Biochemist: The target is an aspartyl-phosphate phosphatase Spo0E family protein from Bacillus sp. B1-b2: MAMFKNQAETDFYSNIDDILYEINKLQKELIFIVSQEGFNSSNAATVSQELDAYIMMYHIAKKDIHSLSLLREGE

The starting nanobody, numbered sequentially, is: QVQLVESGGGSVQAGGSLRLSCAASGYTISDEKYAWFRQAPGKGDERVAVINAERGTTNYADSVKGRFTISQDNAKNTVYLQMNSLKPEDTALYYCASNVRIGPGTREINWGQGTQVTVSS

Modelled complex:
């Protein structure tokens, strides 16, 4: 059975609100990691980079909000 | 150990319906994101449908919108793809996949083995 390789993370998000939801979860995780491991934690750095990528995704999707809203309403 | 097992594929006449199942084991589907992909011979992979099982939100490829429905049954730990008004162009090997975040910066994408759907004119 063939496995799909190099699938983008965006293939698993259905709308902009799901991206925002993930951003909020990552923010809470980052706060928790810092409280447990300190500001200089490698896990905190990793989650911060992950969060930055999702924030960028959110802003790109938000620029297209009219088109995304029409597609979502058509579901 | 996470596993995804597809079933429900087969042969059907154009205009017919099939329901594909993707049974998950090793984790609970209500916390994760799932997608159906398909690969037709000589073509690239296409994402058909996605569900955020935690939020219940969905999205579809334009080619299947209005005909296919992705859904979940948490009691059976299973994701479905209901395919109505099937066309010969829908002939493909269909895979389900999950995207699970297992730690900081770390995601695990799991793939099923696939189930063949063949639509005759």
């Amino acid at each position: 059975m063939a496995m799909f390789k190099n699938q983008a993370e965006t293939d698993f998000y259905s709308n902009i609100d799901d991206i925002l939801y993930e951003i909020n979860k990552l923010q809470k995780e980052l706060i928790f990691i810092v409280s447990q491991e300190g500001f200089n934690s490698s896990n905190a750095a990793t989650v911060s980079q992950e969060l930055d990528a999702y924030i960028m995704m959110y802003h790109i999707a938000k620029k297209d909000i009219h088109s995304l809203s029409l597609l979502r309403e058509g579901e | 150990q996470v596993q995804l097992v597809e079933s429900g594929g087969g042969s059907v006449q154009a205009g017919g319906s099939l329901r594909l199942s993707c049974a998950a084991s090793g984790y609970t589907i209500s916390d994760e994101k799932y997608a159906w992909f398909r690969q037709a011979p000589g073509k690239g992979d296409e994402r058909v449908a996605v569900i955020n099982a935690e939020r219940g939100t969905t999205n579809y490829a334009d080619s299947v919108k209005g005909r296919f429905t992705i859904s979940q049954d948490n009691a059976k730990n299973t994701v479905y793809l209901q395919m109505n008004s099937l066309k010969p162009e829908d002939t493909a090997l269909y895979y389900c996949a999950s995207n699970v975040r297992i730690g900081p910066g770390t995601r695990e994408i799991n793939w099923g083995q696939g189930t063949q759907v063949t639509v005759s004119s």

Structural biologist: All the structures and changes in binding are computed, not measured.

Biochemist: What does T58P/A97P do?

Structural biologist: Binder Thr58 grazes target Ser14, and binder Ala97 rests against target Phe12. Predicted binding is greatly reduced, with no reliable pose. The prolines may distort the strands supporting the binding loops.

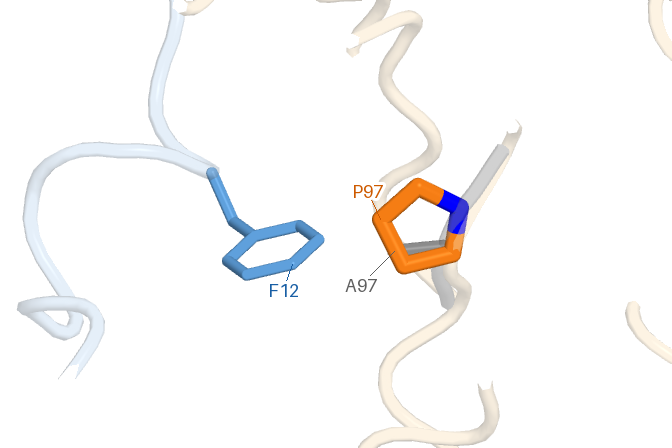
A97P overlaid on the starting pose near target Phe12, with the old side chain gray, the new orange and target residues blue. The close-ups each come from a single predicted structure, whose polar contacts are dashed; some don't hold up in repeat predictions, and the text doesn't count them.

Biochemist: And Y34S/G105D?

Structural biologist: Binder Tyr34 brushes target Phe12, while Gly105, in CDR3, hydrogen-bonds through its backbone to target Glu50. The variant ranks far worse and cannot be placed confidently. Aspartate may be repelled by that glutamate.

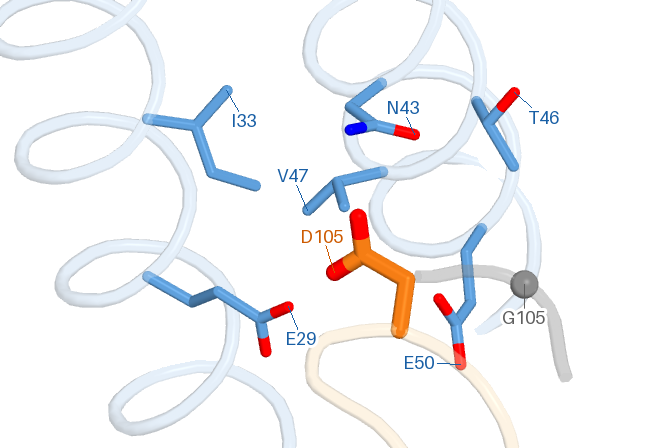
G105D overlaid on the starting pose near target Glu29 and Glu50.

Biochemist: What about K33P/N99H?

Structural biologist: Binder Lys33 contacts target Phe12 and Tyr13 and pairs with Glu22; binder Asn99 touches target Phe12 and hydrogen-bonds to Glu9. Predicted binding is improved, making this the current lead. Pro33 keeps both aromatic contacts without the salt bridge, while His99 lies against target Glu9, Phe12 and Tyr13, hydrogen-bonding to the last. Fuller coverage of this aromatic patch may help, though the pose also shifts.

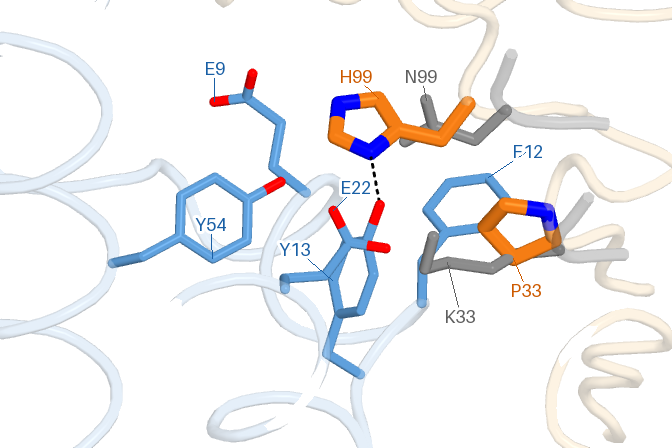
K33P/N99H with target Glu9, Phe12, Tyr13 and Glu22.

Biochemist: How does N52K/E54V/G105W compare?

Structural biologist: Binder Asn52 skims target Asp18, Glu54 engages target Tyr21 and Lys25, and Gly105's backbone now bonds to target Glu29. The combination is computed to be very unfavorable, leaving no credible pose. Valine forfeits a salt bridge, and tryptophan may crowd the interface.

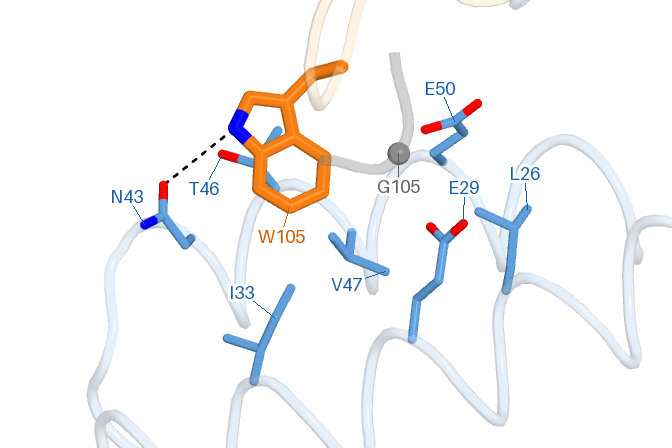
G105W among target Leu26, Glu29, Val47 and Glu50.

Biochemist: And A35D/N59F?

Structural biologist: Binder Ala35 sits against target Phe12; binder Asn59 lightly touches target Ser14, Asn15 and Asp18. This ranks much worse, without a dependable pose. Burying a charge beside the phenylalanine ring could be responsible.

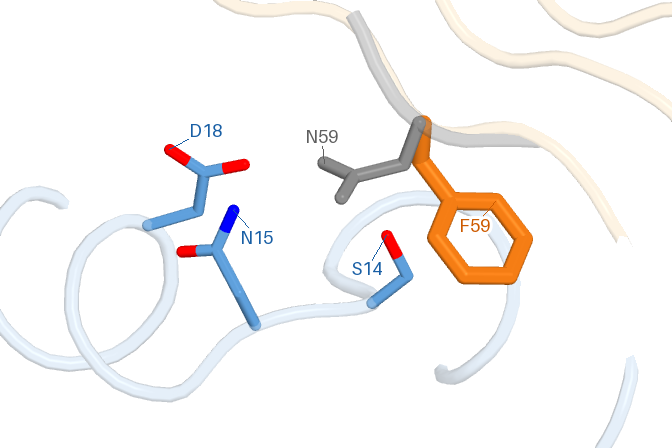
N59F overlaid on the lead's pose near target Ser14, Asn15 and Asp18.

Biochemist: What happens with N59L/A97G/I109V?

Structural biologist: Binder Asn59 has those same light contacts, Ala97 meets target Phe12, and Ile109 covers target Ala8, Glu9 and Phe12. The changes are expected to hurt badly, and placement becomes uncertain. Smaller side chains may leave gaps around the ring.

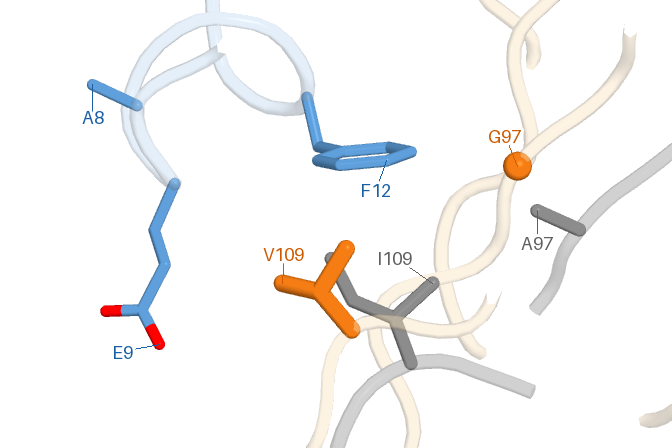
A97G/I109V beside target Ala8, Glu9 and Phe12.

Biochemist: And E32Q/H99L/P104L?

Structural biologist: Binder Glu32 has no lasting contact, His99 sits on the aromatic patch, and Pro104 touches target Asn43. This ranks better and becomes the current lead. Gln32 stays unengaged, Leu99 keeps the packing without the hydrogen bond, and Leu104 reaches target Ile33, Asn43 and Val47. Binder Arg101 also regains a salt bridge to target Glu50. Added hydrophobic contact plausibly helps, but no change is tested alone.

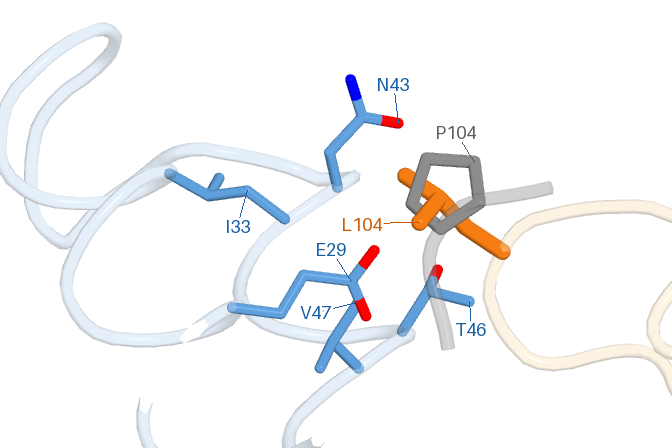
P104L with target Ile33, Asn43 and Val47.

Biochemist: What about L99P/L104Y?

Structural biologist: These binder leucines cover the target's Phe12 and Ile33 patches, respectively. Predicted binding falls sharply, and no convincing pose emerges. Proline may bend the base of CDR3, or tyrosine may be too large.

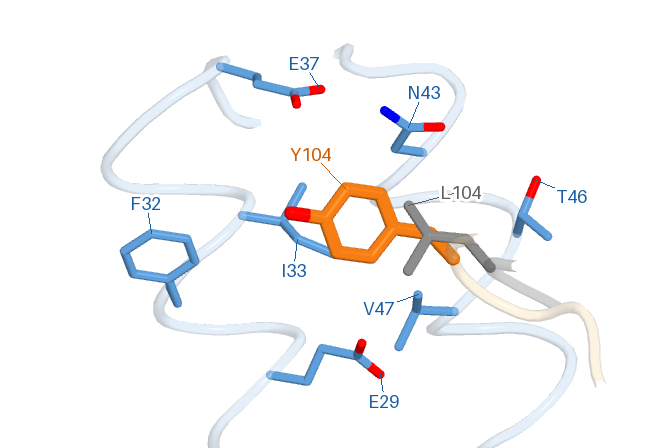
L104Y near target Phe32, Ile33 and Val47.

Biochemist: How does D31T/Y34N/I102V fare?

Structural biologist: Binder Asp31 and Ile102 make no persistent contact, and Tyr34 only brushes target Phe12. The variant is computed to be favorable and becomes the current lead. None of the new residues holds the target steadily, and binder Arg107 loses its packing against target Glu9, so contacts don't explain the gain.

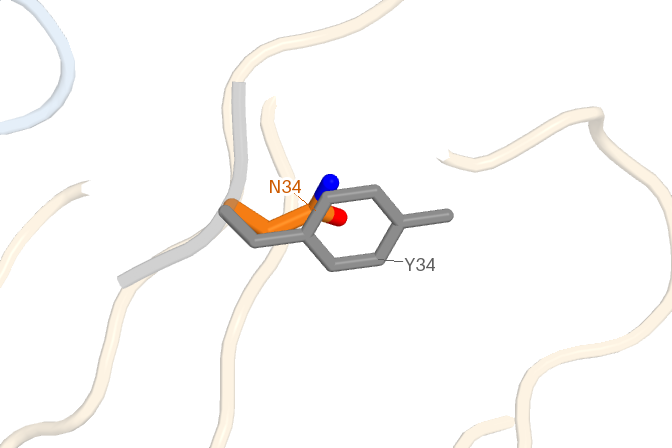
Y34N, with no target residue near enough to draw.

Biochemist: And P33L/L104V?

Structural biologist: Binder Pro33 leans on target Phe12; binder Leu104 spans target Ile33, Asn43 and Val47. The pair ranks far worse, with its pose unresolved. Leucine might crowd the ring, while valine might fall short of its patch.

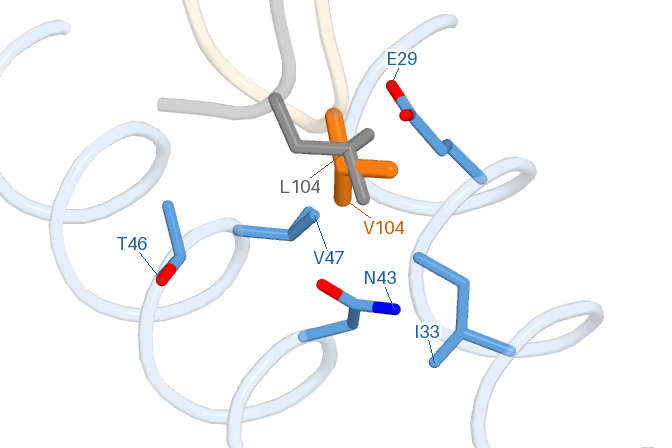
L104V facing target Ile33, Asn43 and Val47.

Biochemist: What does R55S/N59L/L99Q do?

Structural biologist: Binder Arg55 pairs with target Asp18 and touches Tyr21, binder Asn59 bonds to target Ser14's backbone, and Leu99 covers the aromatic patch. Predicted binding is strongly reduced, with no trustworthy pose. Likely costs are the lost polar pairings and an amide replacing hydrophobic packing.

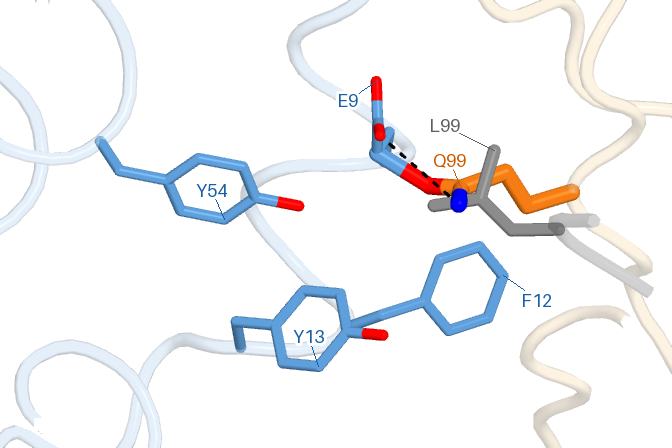
L99Q beside target Glu9, Phe12 and Tyr13.

Biochemist: And V50W/L99Y?

Structural biologist: Binder Val50 contacts target Phe12 and Ser14; binder Leu99 contacts target Glu9, Phe12 and Tyr13. This ranks much worse. Both aromatics reach further, Trp50 to target Tyr13 and Asp18, and Tyr99 to target Phe4 and Tyr54. But the pose shifts, and binder Thr57 loses its hydrogen bonds to target Ser14 and Asp18. The bulk may pry part of CDR2 away.

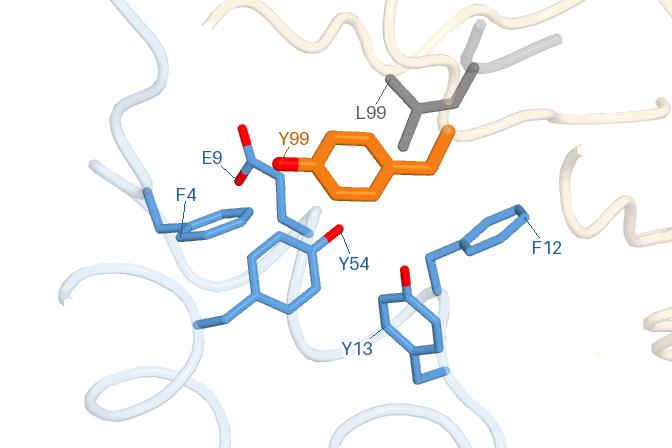
L99Y among target Phe4, Phe12, Tyr13 and Tyr54.

Biochemist: What about A97F/G105K/R107F?

Structural biologist: Binder Ala97 meets target Phe12, and Gly105's backbone bonds to target Glu50. Binder Arg107 forms salt bridges with target Glu22 and Glu50 and hydrogen-bonds to Tyr54. The set is computed to be highly unfavorable, without a settled pose. Phenylalanine cannot replace those charge pairs and may overfill position 97.

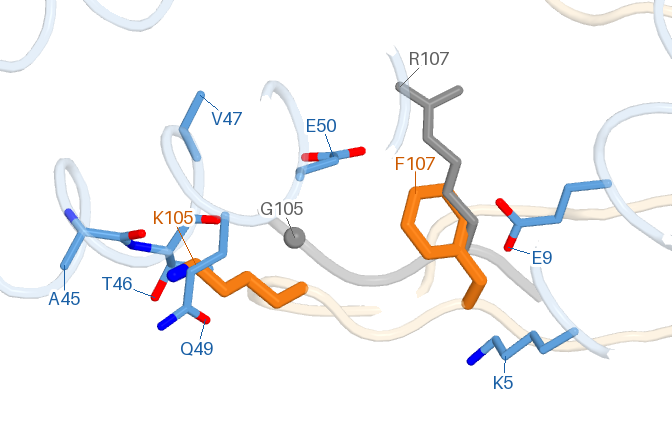
G105K/R107F overlaid on the lead's pose near target Glu9 and Glu50.

Biochemist: And G105Q/R107N/I109Y?

Structural biologist: Binder Gly105 and Arg107 both engage target Glu50, while Ile109 touches target Phe12. Predicted binding drops steeply, and the pose is unclear. Short, neutral asparagine probably cannot bridge the glutamates, though the two larger replacements could also clash.

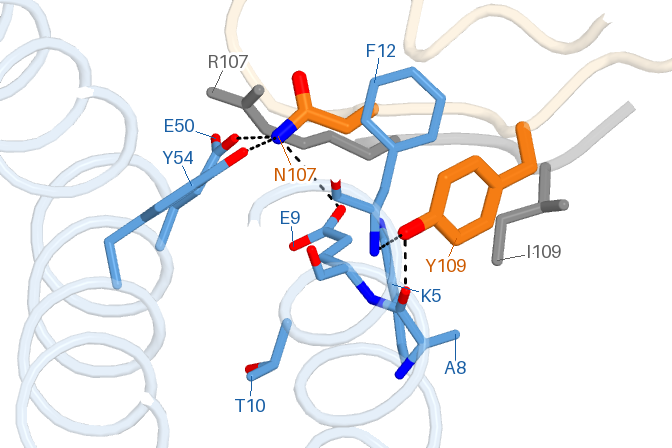
R107N/I109Y near target Phe12, Glu50 and Tyr54.

Biochemist: How does T57I/L99N/L104F compare?

Structural biologist: Binder Thr57 hydrogen-bonds to target Ser14 and Asp18, and the leucines cover their hydrophobic patches. These changes are expected to hurt greatly, giving no reliable placement. Losing threonine's hydroxyl or either leucine's fit could explain it.

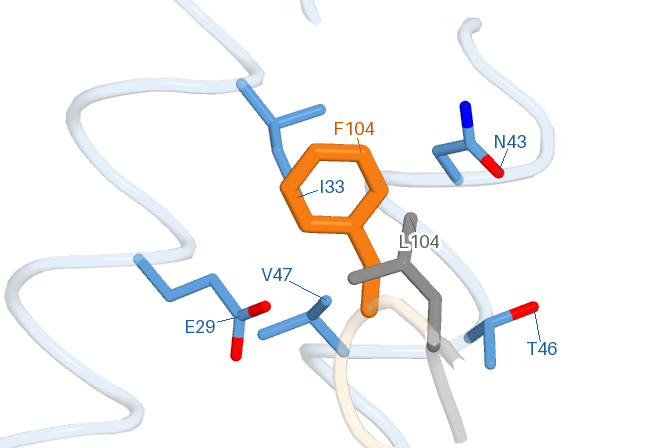
L104F beside target Ile33, Asn43 and Val47.

Biochemist: And T58Q/R107N/I109V?

Structural biologist: Binder Thr58 grazes target Ser14, Arg107 bridges the target glutamates, and Ile109 flanks target Phe12. The variant ranks far worse and lacks a credible pose. The missing positive charge is again a suspect, though not isolated.

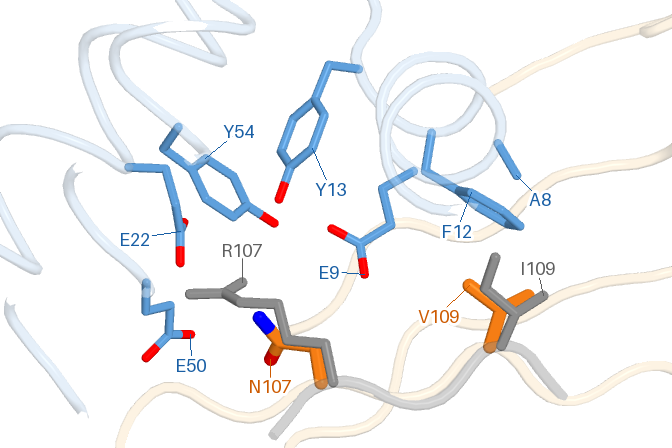
R107N/I109V overlaid on the lead's pose near target Phe12, Glu22 and Glu50.

Biochemist: What about N59Q/R101K/L104K?

Structural biologist: Binder Asn59 bonds to target Ser14, Arg101 pairs with target Glu29 and Glu50, and Leu104 covers target Ile33 and Val47. Predicted binding is much reduced, with no clear pose. Lysine probably suits that hydrophobic patch poorly, and the conservative changes may misalign polar contacts.

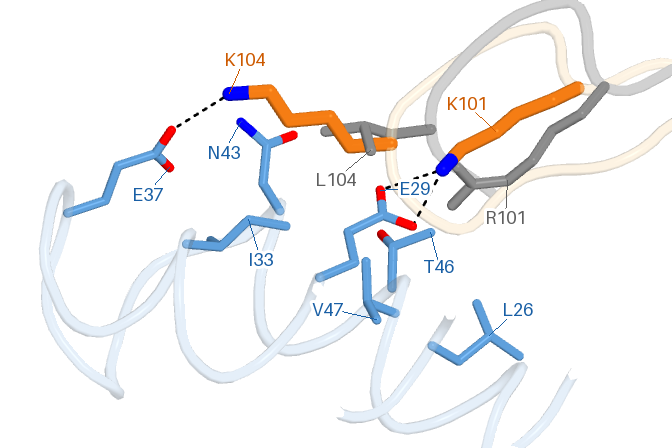
R101K/L104K near target Glu29, Ile33 and Val47.

Biochemist: And A35E/R107A?

Structural biologist: Binder Ala35 adjoins target Phe12, and Arg107 holds target Glu22, Glu50 and Tyr54. This is computed to be strongly unfavorable, and no dependable pose results. It likely buries an acid against the ring while leaving the target's acids less well paired.

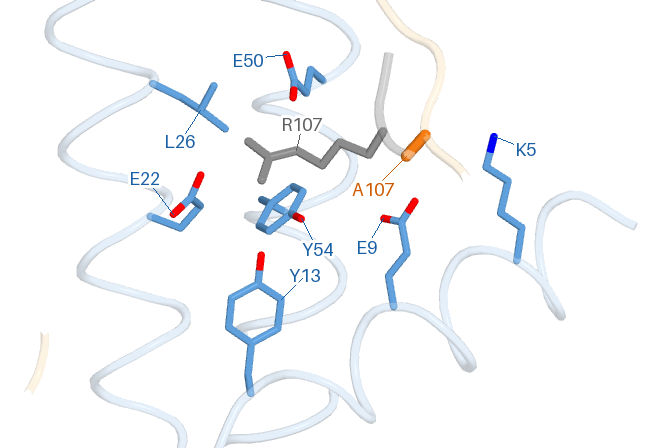
R107A overlaid on the lead's pose near target Glu22, Glu50 and Tyr54.

Biochemist: Which design ranks best overall?

Structural biologist: The one combining K33P/N99H, then E32Q/H99L/P104L, then D31T/Y34N/I102V. It ranks far better than the start, with a moderately confident predicted interface: QVQLVESGGGSVQAGGSLRLSCAASGYTISTQPNAWFRQAPGKGDERVAVINAERGTTNYADSVKGRFTISQDNAKNTVYLQMNSLKPEDTALYYCASLVRVGLGTREINWGQGTQVTVSS

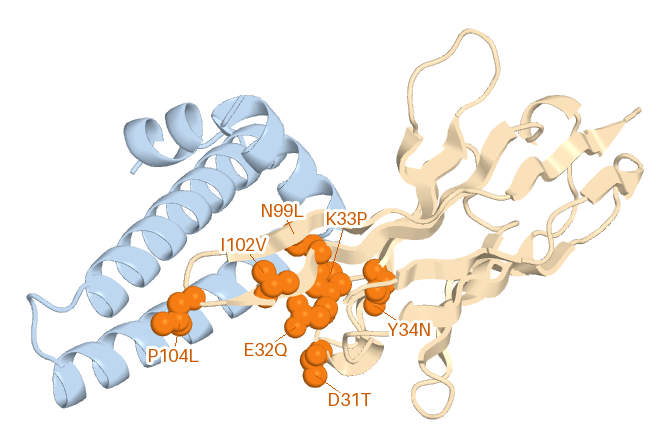
The final complex, with the target pale blue, the binder pale orange and side chains differing from the start as orange spheres.

Biochemist: So what does this target want from a binder?

Structural biologist: The predictions favor a snug nonpolar pocket around target Phe12, formed by binder Pro33, Ala35, Phe37, Val50, Ala97, Leu99 and Ile109, plus Leu104 against target Ile33 and Val47. They favor binder arginines at 55, 101 and 107 facing the target's acids, Glu54 opposite target Lys25, and hydrogen bonds from binder Thr57, Asn59 and the Gly105 backbone.

Because changes come in groups, individual preferences remain inferences. Still, the predictions argue against acids at binder position 35, large aromatics at 50 and 99 together, and replacing Ala97, Leu104, Gly105 or Arg107.